The starting design is a 119-residue nanobody that lies against the helices and loops near the C-terminal end of its target, human putative ankyrin repeat domain-containing protein 20A5. Every structure and outcome here comes from computational prediction, with no affinity measured.

Target sequence: MKLFGFRSRRGQTVLGSIDHLYTGSGYRIRYSELQKIHKAAVKGDAAEMERCLARRSGDLDALDKQHRTALHLACASGHVKVVTLLVNRKCQIDIYDKENRTPLIQAVHCQEEACAVILLEHGANPNLKDIYGNTALHYAVYSESTSLAEKLLFHGENIEALDKV

Starting nanobody: ELQLVESGGGLVQAGGSLTVSCAASGFTIEFVVMGWSRQAPGKERELVAAITEDDAIVYADTVKGRFTISRDNAKNTLYLQMNSLKPEDTAMYYCAKYVARPGGYYAYWGQGTQVTVSG

A model of the two together, with the target as the first chain:
């Protein structure tokens, strides 16, 4: 079935024209895959996120078509305030998307260091692997980001191992 | 019982080379993330290099192109080959085993080996 008509991008149906958002790292997000809470996460709109959650739509851990939560999308987009809001509401931290990427893997893959640190502070598991067999650390290494690798390796470090006598 | 024993440190002239090693016991280095960190007097410990269980490697920008991390799984030993050494490379060098847990990596450190670069 063909649909005819062209409207503005502002929430109206746009036939075959604009359906993509890109993060600062170039991560592509298809607009048509997003529910309201996911759109708020991608935009970093903390006020709209609060409104979505206040309506009790059960959307805190709702999945889009790629099995991404609002947390995945906020982490991929680098929206620290939205990530903080979601984790404080006790969202699921380690949910897999369709590529078995957790929010932590997504944050590191998109080079969003602050989001990765917040996730680690809230117990994200850095040992989980995506469909390529890669952990978050692998993506820090592949991007040649010493800063990300250092944050992953030194976060949660216990230096007492040598001093316990 | 887990042990990490660093060796091979010493005094070296600027521009020189040195290899430090870390003999591991109580676990197999092949299956874990390993790394080298260093601490100069009055400074915080910093990551020098890390190697994953599948040999992906990251280096600190300050050592990239001069230092090489490697491991010999048969000897259960981690190495750091340091070339073109500078006085600012002077530090205590620590071998680490990293174990992933919810919330981050837990590091097990050795006692360190001193590298001093003169000149």

Residues are numbered sequentially along each chain, not by an antibody scheme. The binder's Val33, Thr52 and Val58 cover target Leu137 and Val141, while its Leu47, Tyr98 and Tyr105 gather around target Leu153. Binder Asp54 and Trp109 hydrogen-bond to target His138 and Glu157 respectively, and binder Lys64 forms a salt bridge with target Glu144. Each step mutates the parent, the best binder so far.

What does p.Thr52His do in CDR2, where threonine rests on target Leu137? Predicted binding is sharply reduced, and the parent stays. No reliable pose emerges, perhaps because a rigid, polar ring suits this hydrophobic spot poorly.

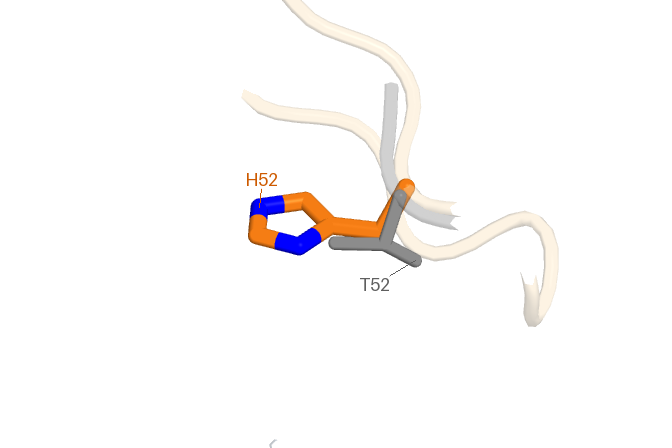
The p.Thr52His site, parent overlaid on the new pose, with the old side chain gray, the new orange, and no target residue (otherwise blue) near enough to draw. Throughout, dashed lines are the polar contacts of just the one model drawn; a bond that most other predictions lack is treated as absent in the text.

How does the binder take p.Ala50Trp with p.Tyr98Val, when the CDR2 alanine grazes target Leu153 and the CDR3 tyrosine lies against Leu153 and Phe154? The pair underperforms badly in silico and is dropped. The binding mode becomes uncertain; crowding at position 50, lost coverage at 98, or both could be responsible.

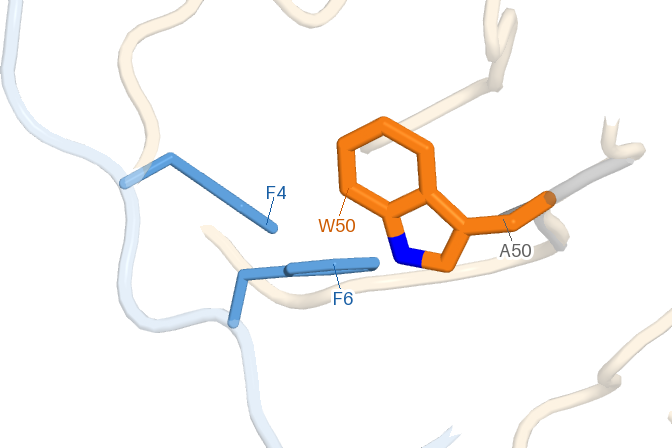
The p.Ala50Trp site with target Phe4 and Phe6, parent overlaid on the new pose.

What about p.Tyr98Ile alone, replacing that same ring over target Leu153 and Phe154? It is expected to hurt greatly and is discarded. The binder cannot be placed with confidence, suggesting that hydrophobicity is not enough here and a broad ring matters.

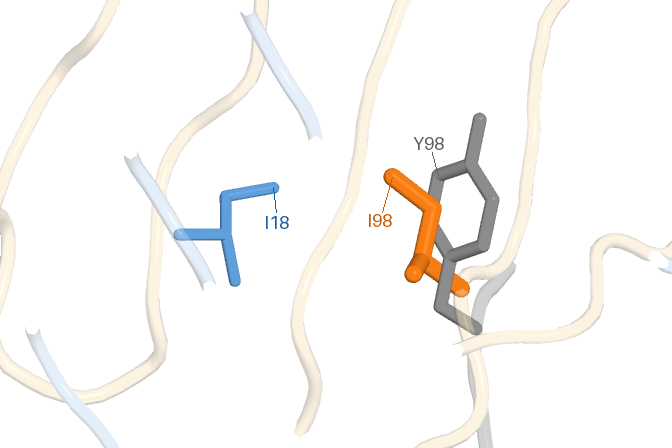
The p.Tyr98Ile site with target Ile18, parent overlaid on the new pose.

CDR2's Val58 touches target Val141, and CDR3's Tyr105 meets target Pro126, Leu152 and Leu153, so what follows from p.Val58Phe with p.Tyr105Met? The predicted effect is strongly negative, and neither is kept. Without a dependable pose, one can only suspect that phenylalanine is too bulky or methionine a poor substitute for the ring.

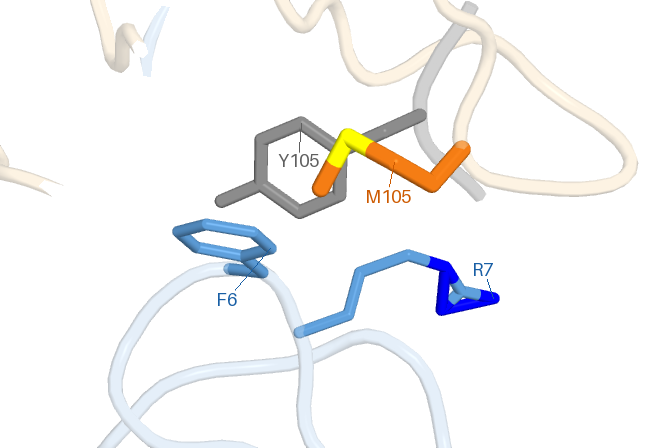
The p.Tyr105Met site with target Phe6 and Arg7, parent overlaid on the new pose.

What comes of p.Gly104Gln, at a CDR3 glycine that skims target Leu120, Ala124, Pro126 and Leu152? The mutant underperforms by a wide margin in silico, so glycine remains. Its placement is unresolved; possibly this loop, as it stands, cannot accommodate glutamine.

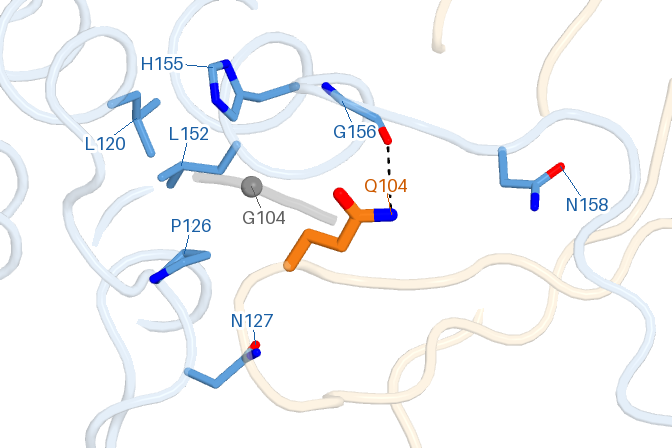
The p.Gly104Gln site among target residues including Leu120, Pro126, Leu152 and His155.

What if p.Tyr98Met and p.Tyr105Leu replace both tyrosines around target Leu153? Predicted binding is greatly reduced, and the parent stands. No convincing complex results, again suggesting that nonaromatic side chains cannot stand in for at least one of these rings.

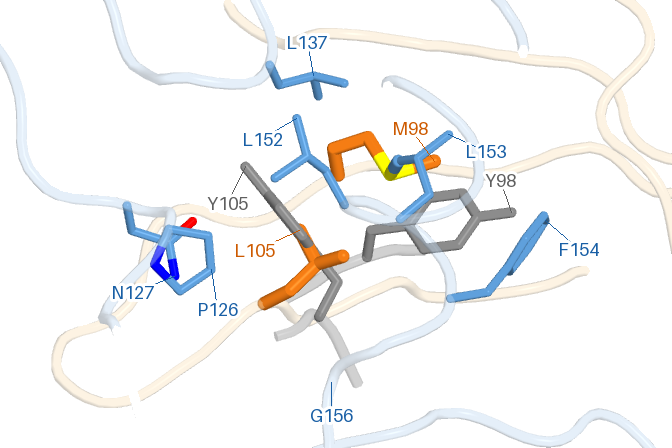
The p.Tyr98Met and p.Tyr105Leu sites with target residues including Pro126, Leu152, Leu153 and Phe154.

How do p.Gly103Asn and p.Ala107Pro fare in CDR3, where the glycine shares a backbone hydrogen bond with target Ala124 and the alanine brushes Glu157 and Asn158? Predicted binding is essentially unchanged, and neither is adopted. Asn103 lacks the backbone bond, while Pro107 settles against target Glu157, so gains and losses may cancel.

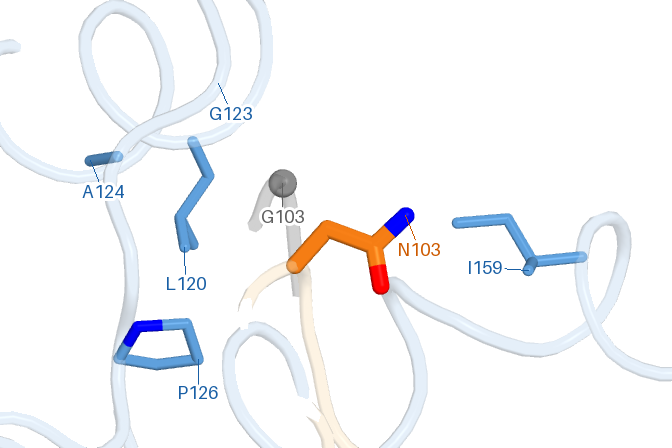
The p.Gly103Asn site with target Leu120, Gly123, Ala124, Pro126 and Ile159.

What happens with p.Thr52Leu, at the threonine resting on target Leu137? The predicted effect is positive, and this design becomes the parent. Leu52 reaches target His138 and Val141 as well as Leu137. Binder Asp54 switches its hydrogen bond from target His138 to Tyr142, which binder Ala56 now also touches. A flexible, nonpolar side chain probably fits this helix face better than short threonine or polar histidine.

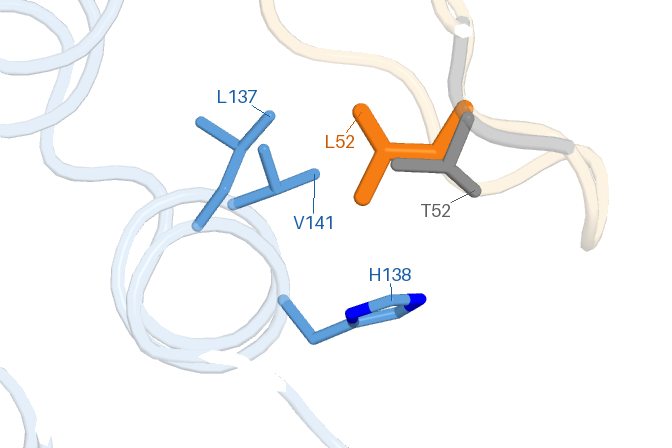
The p.Thr52Leu site with target Leu137, His138 and Val141.

Does p.Tyr106Ile matter, given that this CDR3 tyrosine leans on target Ile159? The design comes out about level in silico and is set aside. Ile106 meets target Glu160 instead, which suggests that this particular ring is dispensable.

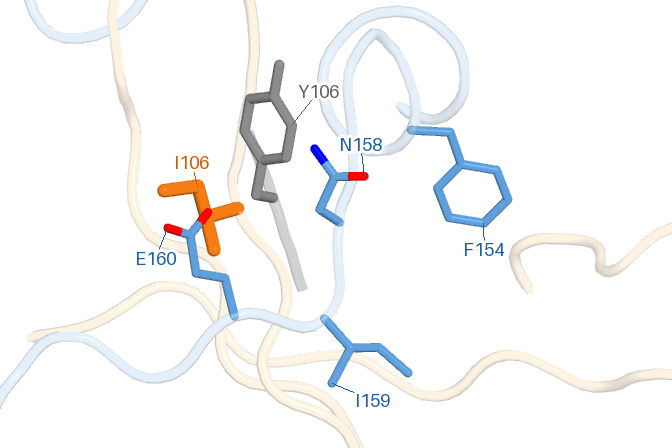
The p.Tyr106Ile site with target Phe154, Asn158, Ile159 and Glu160.

Where does p.Tyr98Val with p.Tyr108His lead, when the first tyrosine contacts target Leu153 and the second scarcely reaches Ile159? The combination is expected to hurt and is not kept. Val98 touches target Leu153 and Phe154, and His108 hydrogen-bonds to target Asp163. However, binder Leu47 loses its backbone bond to target Glu150 and its contact with Leu153, so gains at the edge may come at the center's expense.

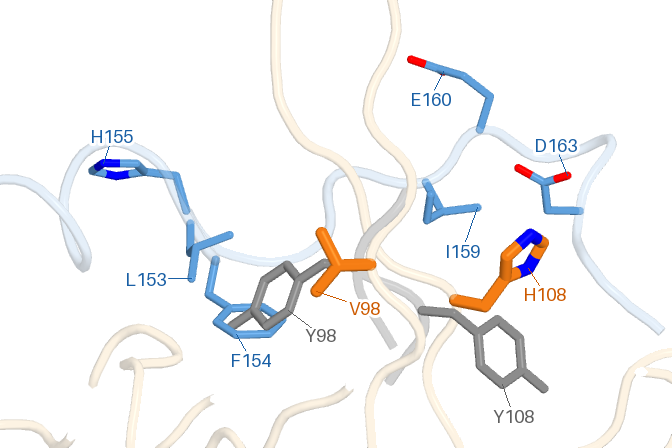
The p.Tyr98Val and p.Tyr108His sites with target residues including Leu153, Phe154, Ile159 and Asp163.

What of p.Pro102Tyr with p.Gly104Trp, where the CDR3 proline sits against target Gly123 and the glycine lightly touches the area around Pro126? The predicted effect is heavily negative, and both are abandoned. No trustworthy pose is found; two large rings may overcrowd or reshape the loop.

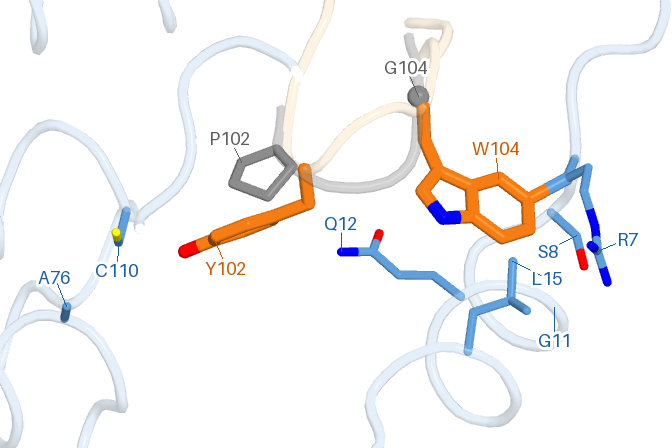
The p.Pro102Tyr and p.Gly104Trp sites with target residues including Arg7, Gln12 and Leu15, parent overlaid on the new pose.

What does p.Ala107Pro do by itself, at an alanine now just brushing target Ile159? Predicted binding is about unchanged, so alanine stays. Pro107 rests on target Glu157 and binder Tyr105 gains a backbone bond to target Gly156, but these additions bring no evident benefit.

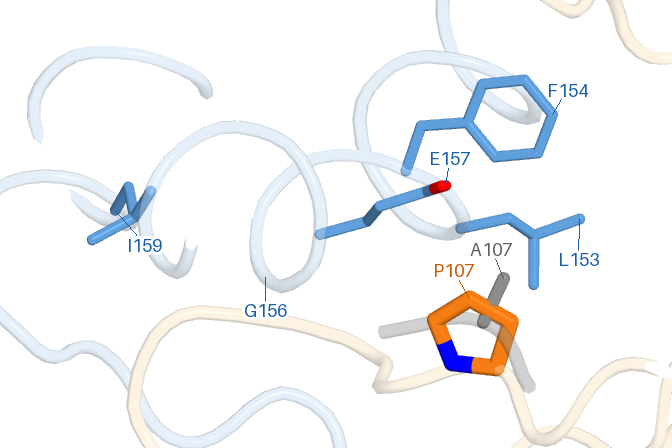
The p.Ala107Pro site with target Leu153, Phe154, Gly156, Glu157 and Ile159.

How about p.Ile57Thr with p.Tyr98Trp, when the CDR2 isoleucine grazes target Val141 and the tyrosine covers Leu153? This design slightly outperforms the parent in silico and replaces it. Trp98 lies over target Leu153 and Phe154 and hydrogen-bonds to the Leu153 backbone, though binder Gly103 loses its bond to target Ala124. Thr57 remains marginal, making the broad indole ring the likelier contributor, but neither mutation is tested alone.

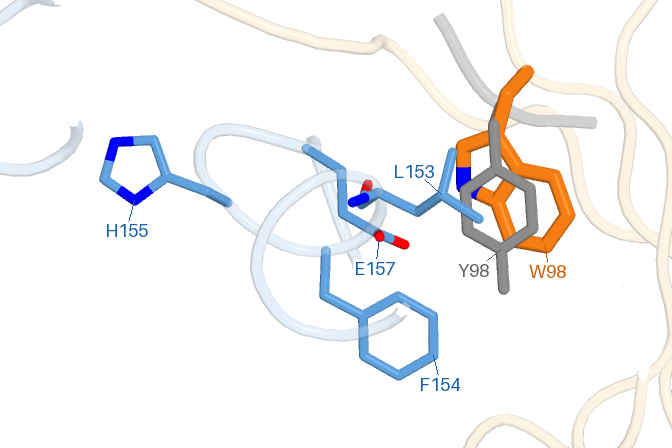
The p.Tyr98Trp site with target Leu153, Phe154, His155 and Glu157.

What results from p.Val58Leu with p.Ala107Lys, where the valine touches target Val141, Glu144 and Thr146 and the alanine now meets Glu157? The predicted effect is roughly neutral, leaving the parent in place. Leu58 keeps the same partners, and Lys107 hydrogen-bonds to the target backbone from Phe154 to Gly156. Binder Leu47 and Ala60 lose contact with target Thr146, possibly offsetting that gain.

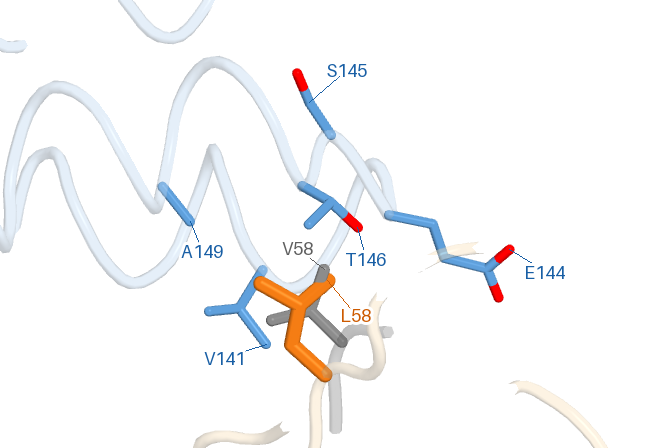
The p.Val58Leu site with target Val141, Glu144, Ser145, Thr146 and Ala149.

How does CDR3 respond to p.Gly103Asn with p.Gly104Arg, at two glycines with only faint contacts around target Pro126? Predicted binding is improved, and both are carried forward. Asn103 stays loosely engaged, while Arg104 lies along target His155 and Gly156. Arginine's reach and positive charge may suit the end of this helix. Yet glutamine and tryptophan were tried here in other parents and without Asn103, so context may matter as much.

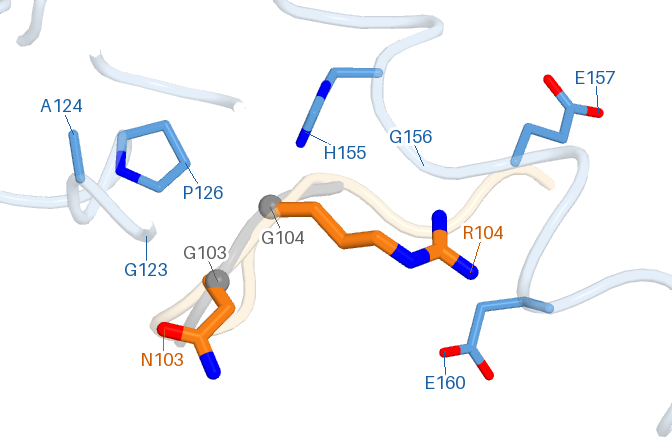
The p.Gly103Asn and p.Gly104Arg sites with target residues including Pro126, His155, Gly156 and Glu157.

What does p.Tyr106His bring, when this tyrosine has no lasting target contact in the parent? Predicted binding is practically unchanged, and tyrosine is retained. Histidine finds no steady partner either, consistent with a peripheral position.

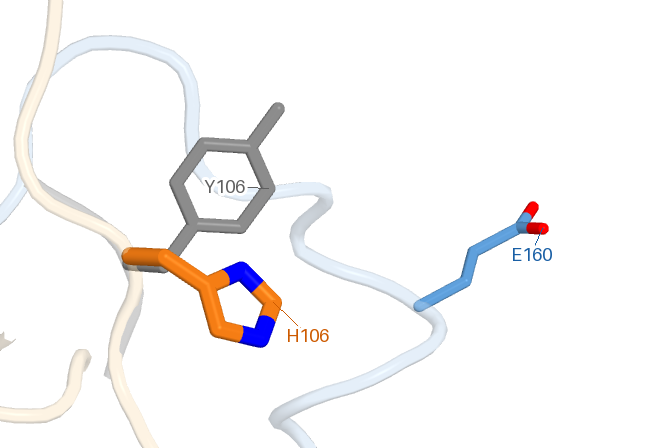
The p.Tyr106His site with target Glu160.

The best design overall carries p.Thr52Leu, p.Ile57Thr, p.Tyr98Trp, p.Gly103Asn and p.Gly104Arg. It far outperforms the start in silico, and its interface is modelled with confidence.

Final nanobody: ELQLVESGGGLVQAGGSLTVSCAASGFTIEFVVMGWSRQAPGKERELVAAILEDDATVYADTVKGRFTISRDNAKNTLYLQMNSLKPEDTAMYYCAKWVARPNRYYAYWGQGTQVTVSG

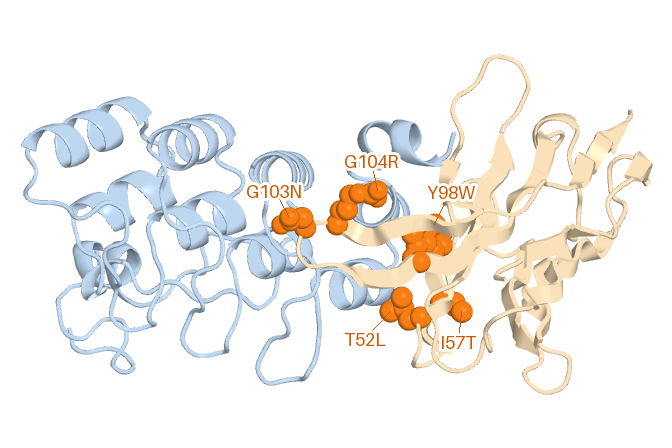
The whole final complex, with the target pale blue, the binder pale orange and the mutated side chains as orange spheres.

For this target, the predictions favor a binder that covers two hydrophobic patches. At target Leu137 and Val141, they favor moderately sized aliphatic side chains: binder Val33, Val58 and especially Leu52, the one gain traced to a single mutation. From target Leu152 to Phe154, they favor broad aromatics, with tryptophan or tyrosine at binder position 98 and probably tyrosine at 105, although that residue is never changed alone. They also favor binder Asn103 and Arg104 together, beside target His155.

Polar contacts surround these patches in the final model: binder Glu53, Asp54, Lys64 and Trp109 pair with target His138, Tyr142, Glu144 and Glu157 respectively, and the backbone of binder Leu47 bonds to target Glu150. The mutations tried at binder positions 106 and 107 make little predicted difference. The predictions argue against histidine at 52, nonaromatic residues at 98, glutamine alone at 104 and paired large rings at 102 and 104, and against gaining peripheral contacts while giving up central ones.